The target is a GerMN domain-containing protein from Nocardioides.

Target sequence: MRWTGGVLALAIAFALMTGCRPGGDDPKASYDPVPDDDLYAEIADLDGVTKVKIRFVEGFARTNNYGGEIVVAAPERALEVLDRAIAILWQGREGALADLIVLGPDNQLLKYTSDLGLRKPADYEERYGPQPGTGEPPEGSVGQPL

Starting binder sequence: DKKKIIKFLLKIVDIMEKILNKIYVMYIKNNGDDDYYYYKDDDDIVFYIFVNMSAFLRDIRYILESL

Co-folded model of the target and the binder:
Amino acid sequence: MRWTGGVLALAIAFALMTGCRPGGDDPKASYDPVPDDDLYAEIADLDGVTKVKIRFVEGFARTNNYGGEIVVAAPERALEVLDRAIAILWQGREGALADLIVLGPDNQLLKYTSDLGLRKPADYEERYGPQPGTGEPPEGSVGQPL
Amino acid sequence: DKKKIIKFLLKIVDIMEKILNKIYVMYIKNNGDDDYYYYKDDDDIVFYIFVNMSAFLRDIRYILESL
Repeated sequence: MRWTGGVLALAIAFALMTGCRPGGDDPKASYDPVPDDDLYAEIADLDGVTKVKIRFVEGFARTNNYGGEIVVAAPERALEVLDRAIAILWQGREGALADLIVLGPDNQLLKYTSDLGLRKPADYEERYGPQPGTGEPPEGSVGQPL
Repeated sequence: DKKKIIKFLLKIVDIMEKILNKIYVMYIKNNGDDDYYYYKDDDDIVFYIFVNMSAFLRDIRYILESL
């Protein structure tokens, strides 16, 4: 299958082009990051989550971030869901933090990331461990701020 | 004196974040409640602006808290 081999070679070349940049610093994580789409799917599978709209942003200030919104069915679970979602995102791109808002069923603003006390990289490492963590928030204190 | 300036700037950042969140919530209420669960590749410029501005404000806060 000559054309099948050609398609495979092009896919490999494309992947290599993304890894062959002249600025050669290895920004690669010390772990294999979970792909963005898998993170979003895991968050959408959390109990009580009705909508997920999250995007990875590489800001001009060079701060990597997962940003967006999560909609929950039960407002009282907003901090629990937020905590679980951020624990999932911590498995993603190295150094990426999260700026999420949690909305209720009427799109009312319930909570956002700083309500957990997460403001700087050290806070994430304190709560979830070194990246990627376990994908779970601290047992026994889910949704409780730092 | 520097501490007063930093504290003032942090307060401004907090206000800006609250305003940003309120504006975004008002905007999505006008769009109806679509199920975003499968909505990964949207050309929603308002969402893009919101995400980038939120990240910028967090960066500012982090810098200010490090001073």

All structures and binding effects described here are computed predictions, and none is an experimental measurement.

## Mutant 1: positions 24 and 65

The starting binder, the first template, receives two edits: tyrosine 24 to arginine and glutamate 65 to tyrosine. Tyr24 hydrogen-bonds to target Glu69 and lies against Ile101, while Glu65 forms a salt bridge with target Arg119. Where these edits are made, predicted affinity is preserved, and the template stays.

Arg24 pairs with target Glu69 and still meets Ile101, and Tyr65 rests on target Arg119 and Lys120. Binder Phe50 loses touch with target Ile101. A salt bridge gained may offset the one surrendered.

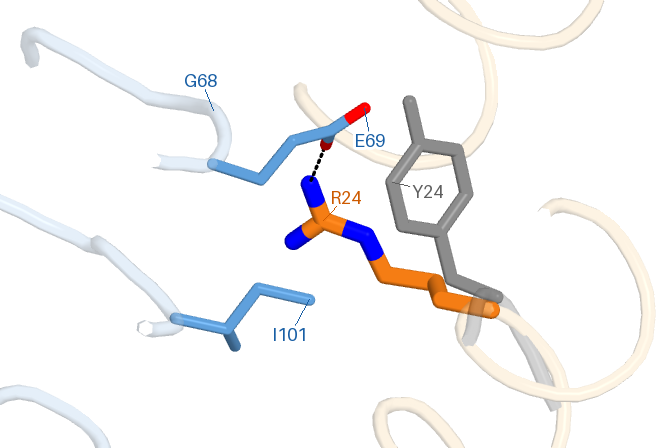
Tyrosine 24 to arginine, with the old side chain (gray) overlaid on the new (orange) beside target Gly68, Glu69 and Ile101 (blue). These views use one predicted model apiece and draw its polar contacts as dashes; only those that persist from model to model count as bonds in the text.

## Mutant 2: positions 29 and 47

The edits are lysine 29 to glutamine and phenylalanine 47 to tyrosine. Lys29 contacts target Asn107, and Phe47, in the binder's second helix, covers target strand residues Lys53, Ile54, Arg55 and Gly68. This form is predicted to grip the target about as tightly as the template and is not retained.

Gln29 hydrogen-bonds to the target backbone at Asn107, and Tyr47 does so at Lys53, Arg55 and Gly67. These bonds may only repay the cost of stripping water from polar groups.

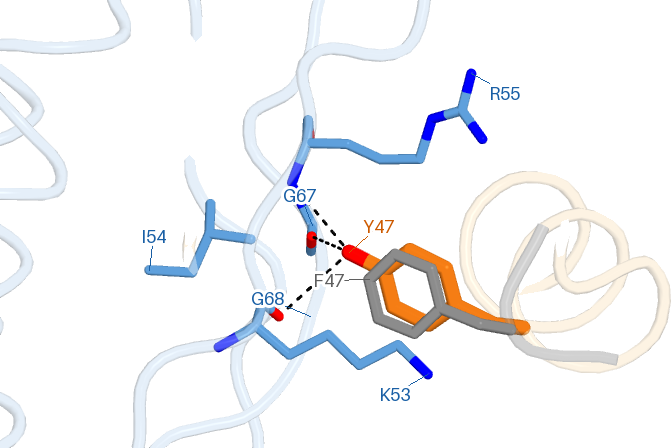
Phenylalanine 47 to tyrosine, with target Lys53, Arg55 and Gly67.

## Mutant 3: positions 25 and 48

This mutant combines valine 25 to histidine with tyrosine 48 to tryptophan. Val25 only grazes target Leu103, Asn107 and Leu109, as Tyr48 does target Arg55. Predicted binding is diminished, and the edits are dropped.

The mutant cannot be placed reliably on the target, so contacts offer no explanation, although either larger side chain might crowd the interface.

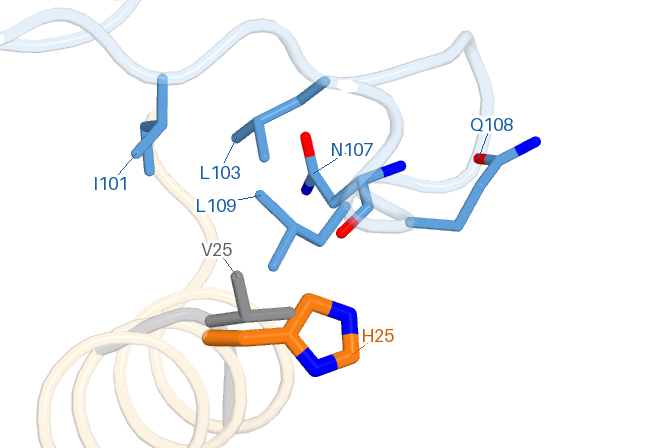
Valine 25 to histidine, overlaid on the template's pose near target Leu103, Asn107 and Leu109.

## Mutant 4: positions 37 and 59

Tyrosine 37 to histidine accompanies aspartate 59 to serine. Tyr37, in the binder's loop, leans on target Ala44, and Asp59 brushes target Ala61 and Thr63. The binder with both edits roughly matches the template in predicted affinity and does not replace it.

His37 makes only glancing contact, while Ser59 settles against target Arg62. Neither original side chain appears essential here.

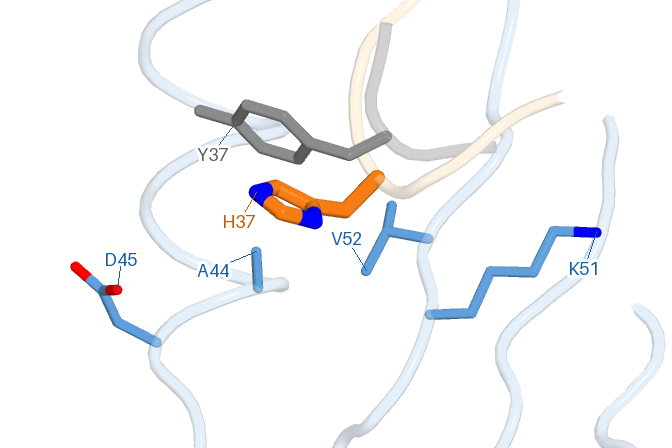
Tyrosine 37 to histidine, with target Ala44, Lys51 and Val52.

## Mutant 5: position 39

The single edit, tyrosine 39 to glycine, removes a loop side chain that lies against target Lys53. The variant is predicted to bind better and becomes the template.

Gly39 merely skims target Asp37, but binder Lys40 gains a backbone hydrogen bond to target Arg55, and binder Asp59 now meets target Ala61. Binder Tyr37 leaves target Ala44. The benefit is probably indirect, with removal of the ring letting the loop settle differently.

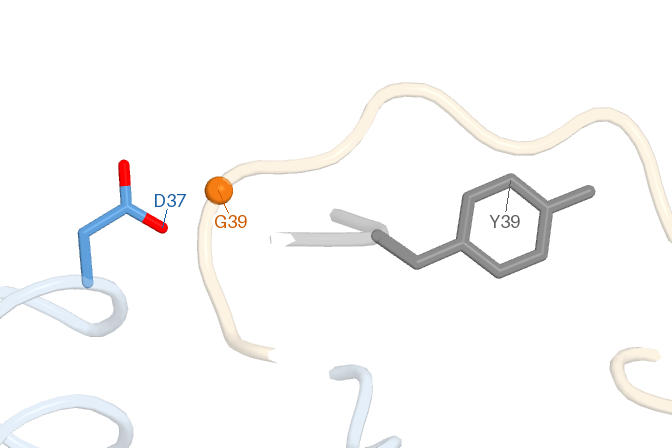
Tyrosine 39 to glycine near target Asp37, with the old binder overlaid on the new pose.

## Mutant 6: positions 36 and 47

Tyrosine 36 to phenylalanine is paired with phenylalanine 47 to tryptophan. In this template Tyr36 touches target Lys51, and Phe47 keeps its place on the target strands. The predicted effect on binding is negative, so neither edit is kept.

Phe36 spreads over target Ala44, Thr50, Lys51 and Val52, whereas Trp47 retains target Lys53, Ile54 and Arg55 but loses Gly68. The larger ring may fit poorly, though the edits cannot be separated.

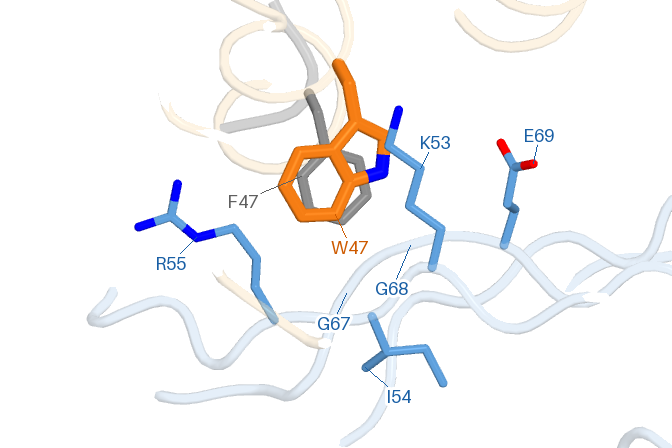
Phenylalanine 47 to tryptophan, with target Lys53, Ile54, Arg55 and Gly68.

## Mutant 7: positions 47 and 50

Phenylalanine 47 to leucine and phenylalanine 50 to leucine replace the ring over target Lys53, Ile54, Arg55 and Gly68 and the ring against target Ile101. Where both edits are made, predicted affinity falls steeply, and the template stands.

No dependable bound arrangement emerges. Leucine is hydrophobic but branched, which suggests that at least one of these sites needs a ring's flat face or reach.

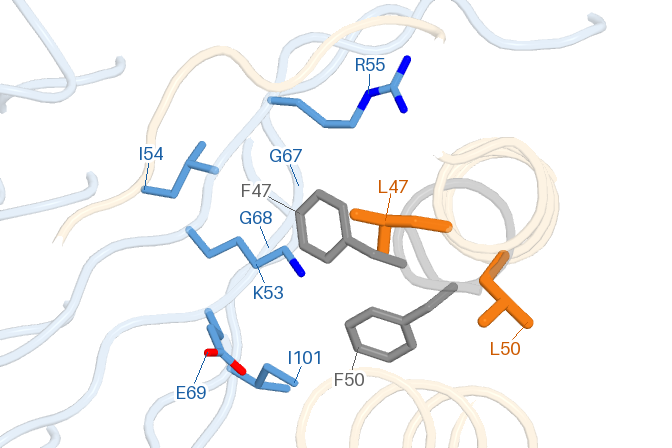
Phenylalanines 47 and 50 to leucine, with target Lys53, Arg55, Gly68 and Ile101.

## Mutant 8: position 50

Phenylalanine 50 to valine alters just the side chain resting on target Ile101. The valine form is predicted to grip the target less tightly and is set aside.

Val50 has no persistent target contact, and binder Asp42 loses its salt bridge with target Lys53. Since mutant 1 gives up the Ile101 contact without penalty, the ring may also matter by supporting the binder's own packing.

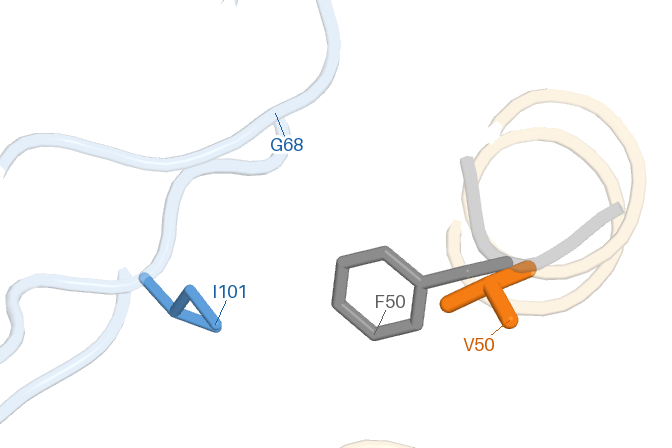
Phenylalanine 50 to valine, with target Gly68 and Ile101.

## Mutant 9: position 51

This mutant carries valine 51 to arginine, at a helical position that sits on target Val57 and Gly67. Predicted binding is preserved, leaving the template unchanged.

Arg51 keeps those contacts and forms a salt bridge with target Asp99, which also hydrogen-bonds to binder Ser54. Packing lost between binder Phe47 and target Ile54, and between binder Phe50 and target Ile101, may cancel the gain.

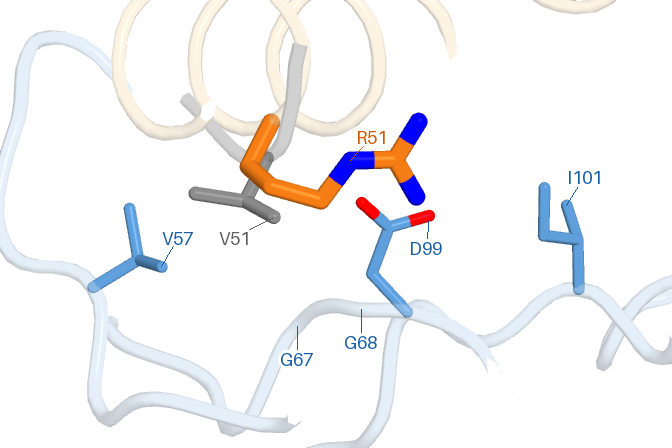
Valine 51 to arginine, with target Val57, Gly67 and Asp99.

## Mutant 10: positions 39 and 40

The loop edits are glycine 39 to alanine and lysine 40 to aspartate. Gly39 scarcely reaches target Asp37, and Lys40 makes a backbone hydrogen bond to target Arg55. The edited binder is expected to match the template, which is retained.

Ala39 touches target Lys53, while Asp40 disengages. Glycine itself and the bond to target Arg55 thus seem dispensable, and small size may be what counts at position 39.

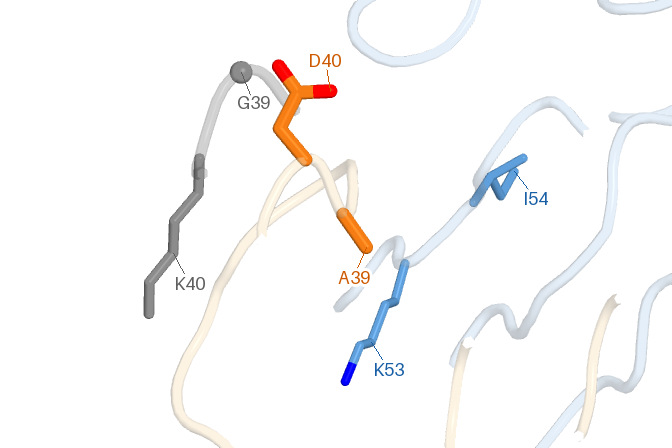
Glycine 39 to alanine and lysine 40 to aspartate near target Lys53 and Ile54, with the old binder overlaid.

## Mutant 11: position 55

Alanine 55 to tyrosine enlarges a residue in marginal contact with target Asn65 and Asp99. The variant is predicted to bind worse and is discarded.

Tyr55 lies against target Gly59, Thr63 and Asn65 and hydrogen-bonds to the Thr63 backbone. However, binder Asp33 loses its salt bridge with target Lys51, and binder Asp59 leaves target Ala61. Accommodating the ring plausibly shifts the binder, so local gains carry costs elsewhere.

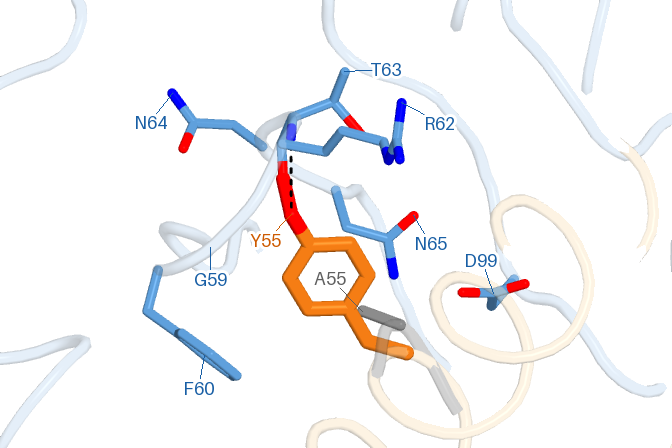
Alanine 55 to tyrosine, with target Gly59, Thr63 and Asn65.

## Mutant 12: positions 47 and 56

Phenylalanine 47 to aspartate is combined with phenylalanine 56 to tyrosine. Phe47 occupies its strand site between target Lys53 and Arg55, and Phe56 contacts target Phe60. The predicted effect on binding is strongly negative, and neither edit survives.

The modelled complex is too uncertain to yield contacts. Despite the basic residues nearby, a short, charged aspartate probably cannot replace aromatic packing, though Tyr56 may share responsibility.

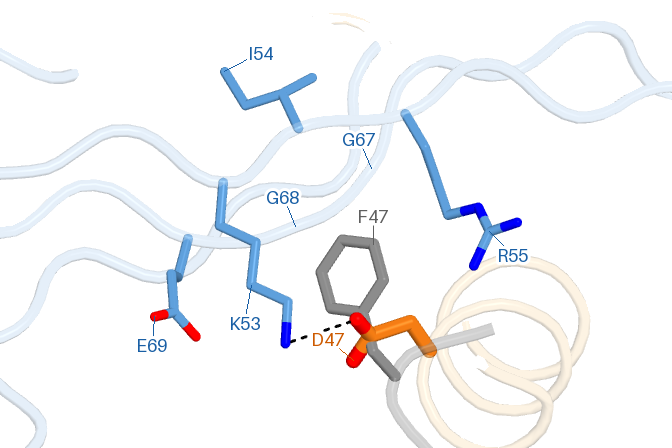
Phenylalanine 47 to aspartate, with target Lys53, Ile54, Arg55 and Gly68.

## Mutant 13: position 62

Tyrosine 62 to phenylalanine removes the hydroxyl from a ring lying on target Lys120 and Pro121. Where this edit is made, computed affinity is preserved, and the template keeps its tyrosine.

Phe62 makes the same contacts, implying that the ring does the work.

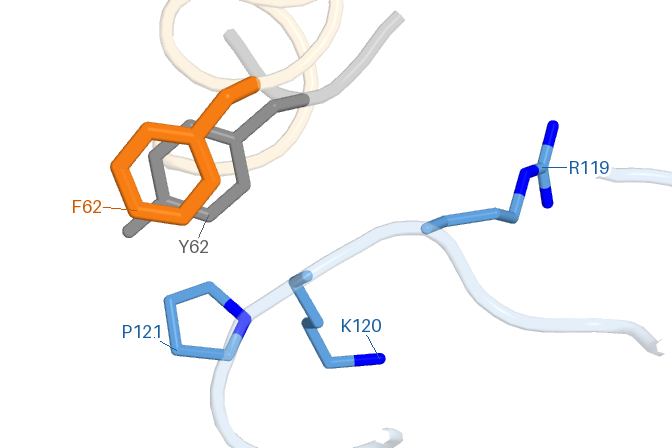
Tyrosine 62 to phenylalanine, with target Arg119, Lys120 and Pro121.

## Mutant 14: positions 52 and 58

The edits are asparagine 52 to valine and arginine 58 to tryptophan. Asn52 grazes target Val57 and Glu58. Arg58 hydrogen-bonds to target Asn65, touches Leu97 and forms a salt bridge with Asp99. This form is predicted to grip the target more tightly, and both edits enter the template.

Val52 remains peripheral, whereas Trp58 lodges among target Leu97, Leu118, Arg119, Lys120 and Tyr124. Binder Glu17 also gains a hydrogen bond to target Ser114. Burying a broad ring among these carbon-rich side chains plausibly outweighs the lost salt bridge, although neither edit is tested alone.

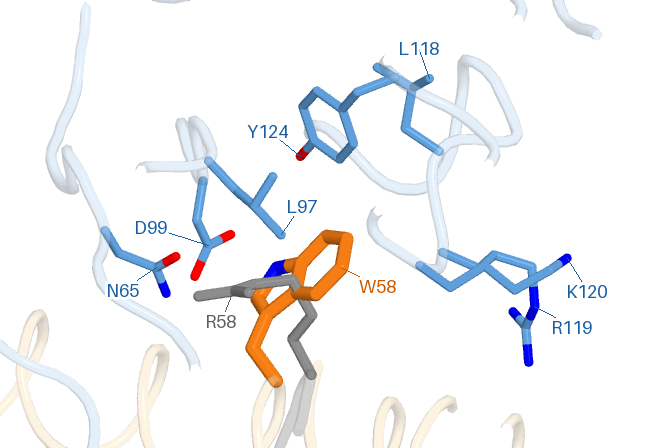
Arginine 58 to tryptophan, with target Leu97, Asp99, Leu118 and Tyr124.

## Mutant 15: positions 17 and 47

This mutant joins glutamate 17 to leucine with phenylalanine 47 to methionine. Glu17 touches target Tyr112 and hydrogen-bonds to Ser114, near the like charge of Asp99, while Phe47 still covers the target strands. Predicted binding is greatly diminished, and the template stays.

Leu17 makes no lasting contact, Met47 misses target Gly68, and binder Asp14 loses its salt bridge with target Arg119. Losing the hydrogen bond, the ring or both may outweigh any relief of charge repulsion.

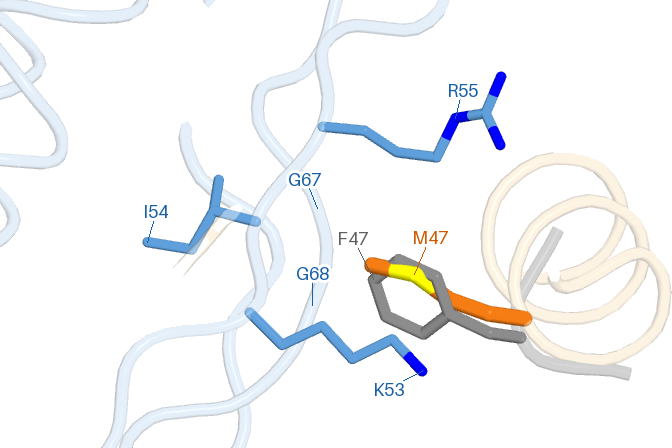
Phenylalanine 47 to methionine, with target Lys53, Ile54, Arg55 and Gly68.

## Mutant 16: positions 44 and 55

Aspartate 44 to valine accompanies alanine 55 to serine. Asp44 forms a salt bridge with target Lys53, and Ala55 now rests on target Asn65. The binder with these edits is predicted to underperform the template and is not adopted.

Val44 loses hold of the target, while Ser55 meets target Val57 and hydrogen-bonds to Asn65. Binder Phe56 leaves target Phe60, and binder Trp58 exchanges target Leu97 and Tyr124 for Thr113. Either the missing charge pair or the disturbed packing could be responsible.

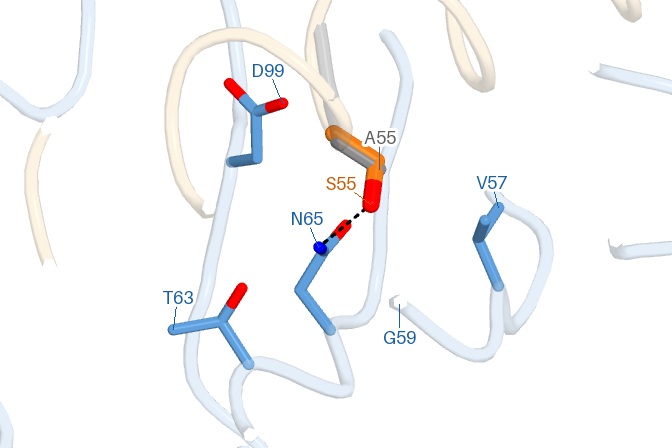
Alanine 55 to serine near target Val57 and Asn65, with the old binder overlaid.

## Mutant 17: positions 36 and 62

Tyrosine 36 to histidine is paired with tyrosine 62 to methionine. Here Tyr36 lies on target Lys51 and Val52, and Tyr62 on target Arg62 and Pro121. The variant is predicted to bind worse, so the template is unchanged.

His36 hydrogen-bonds to the backbone of target Thr50 but loses Val52, and Met62 contacts target Lys120 and Pro121. Binder Trp58 parts from target Tyr124. Reduced aromatic packing at either edited site is a possible cause.

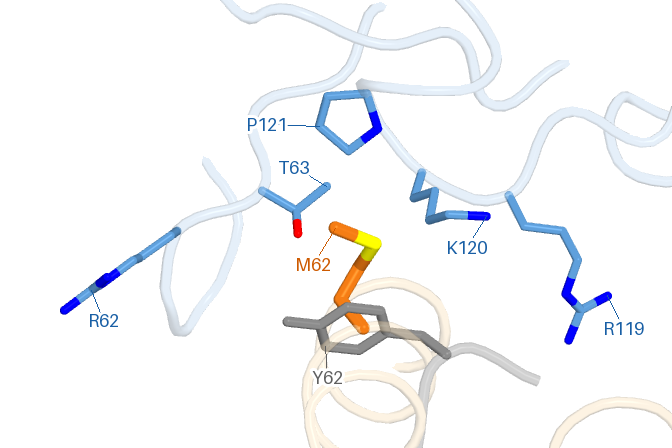
Tyrosine 62 to methionine, with target Arg62, Lys120 and Pro121.

## Mutant 18: positions 37 and 48

The edits are tyrosine 37 to threonine and tyrosine 48 to asparagine. Tyr37 has no stable target partner in this template, and Tyr48 leans on target Arg55. The predicted effect on binding is positive, and both are carried forward.

Thr37 forms a backbone-to-backbone hydrogen bond with target Val52, and Asn48 hydrogen-bonds to target Arg55. Binder Ala55, Trp58 and Tyr62 add contacts with target Val57, Thr113 and Thr63, respectively. Threonine favors extended backbones and may help the loop pair with the target strand, but either edit could supply the gain.

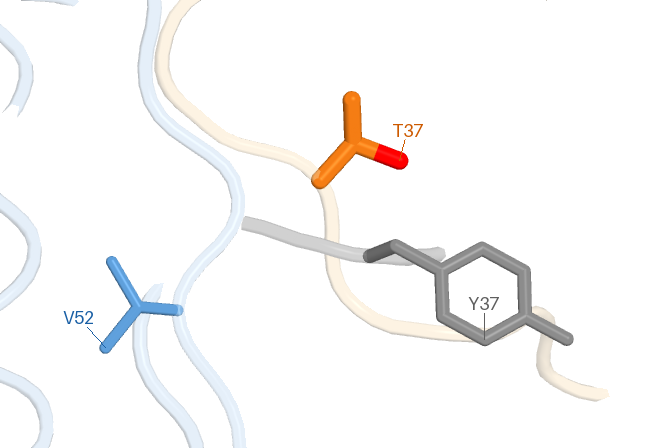
Tyrosine 37 to threonine, with target Val52.

## The design and its interface

The best design overall is mutant 18, which is predicted to bind far better than the starting binder. It carries tyrosine 37 to threonine, tyrosine 39 to glycine, tyrosine 48 to asparagine, asparagine 52 to valine and arginine 58 to tryptophan.

Final binder sequence: DKKKIIKFLLKIVDIMEKILNKIYVMYIKNNGDDDYTYGKDDDDIVFNIFVVMSAFLWDIRYILESL

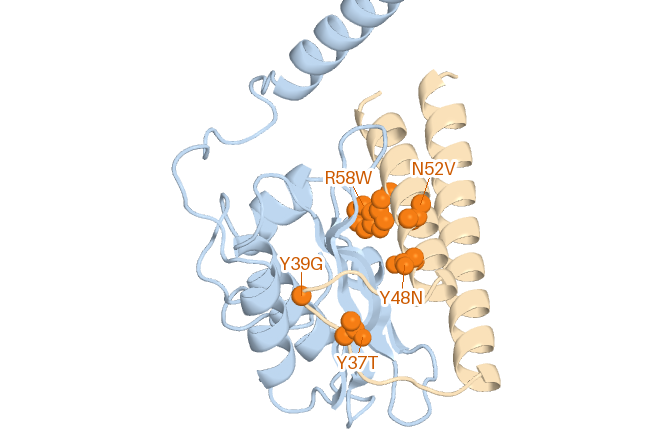
The whole final complex, with the target pale blue, the binder pale orange and side chains that differ from the start as orange spheres.

The predictions favor an interface carried by aromatic residues on the binder's second helix. Position 47 suits phenylalanine or tyrosine, lying across the target strands near Gly68. Every mutant with tryptophan, leucine, methionine or aspartate there fares worse, although each carries a second edit. Position 50 prefers phenylalanine to valine, position 62 accepts tyrosine or phenylalanine, and tryptophan at 58, introduced with valine at 52, appears to suit the surface around target Leu97 and Tyr124.

Around these anchors, the predictions favor small residues at binder positions 39 and 55, and threonine at 37 together with asparagine at 48 for hydrogen bonding along the target strand. Binder Glu17 and Asp44 seem worth keeping for their polar contacts, though the evidence comes from paired edits. The changes to avoid are removing the rings at 47 and 50, adding bulk at 55, and enlarging 25 and 48 together.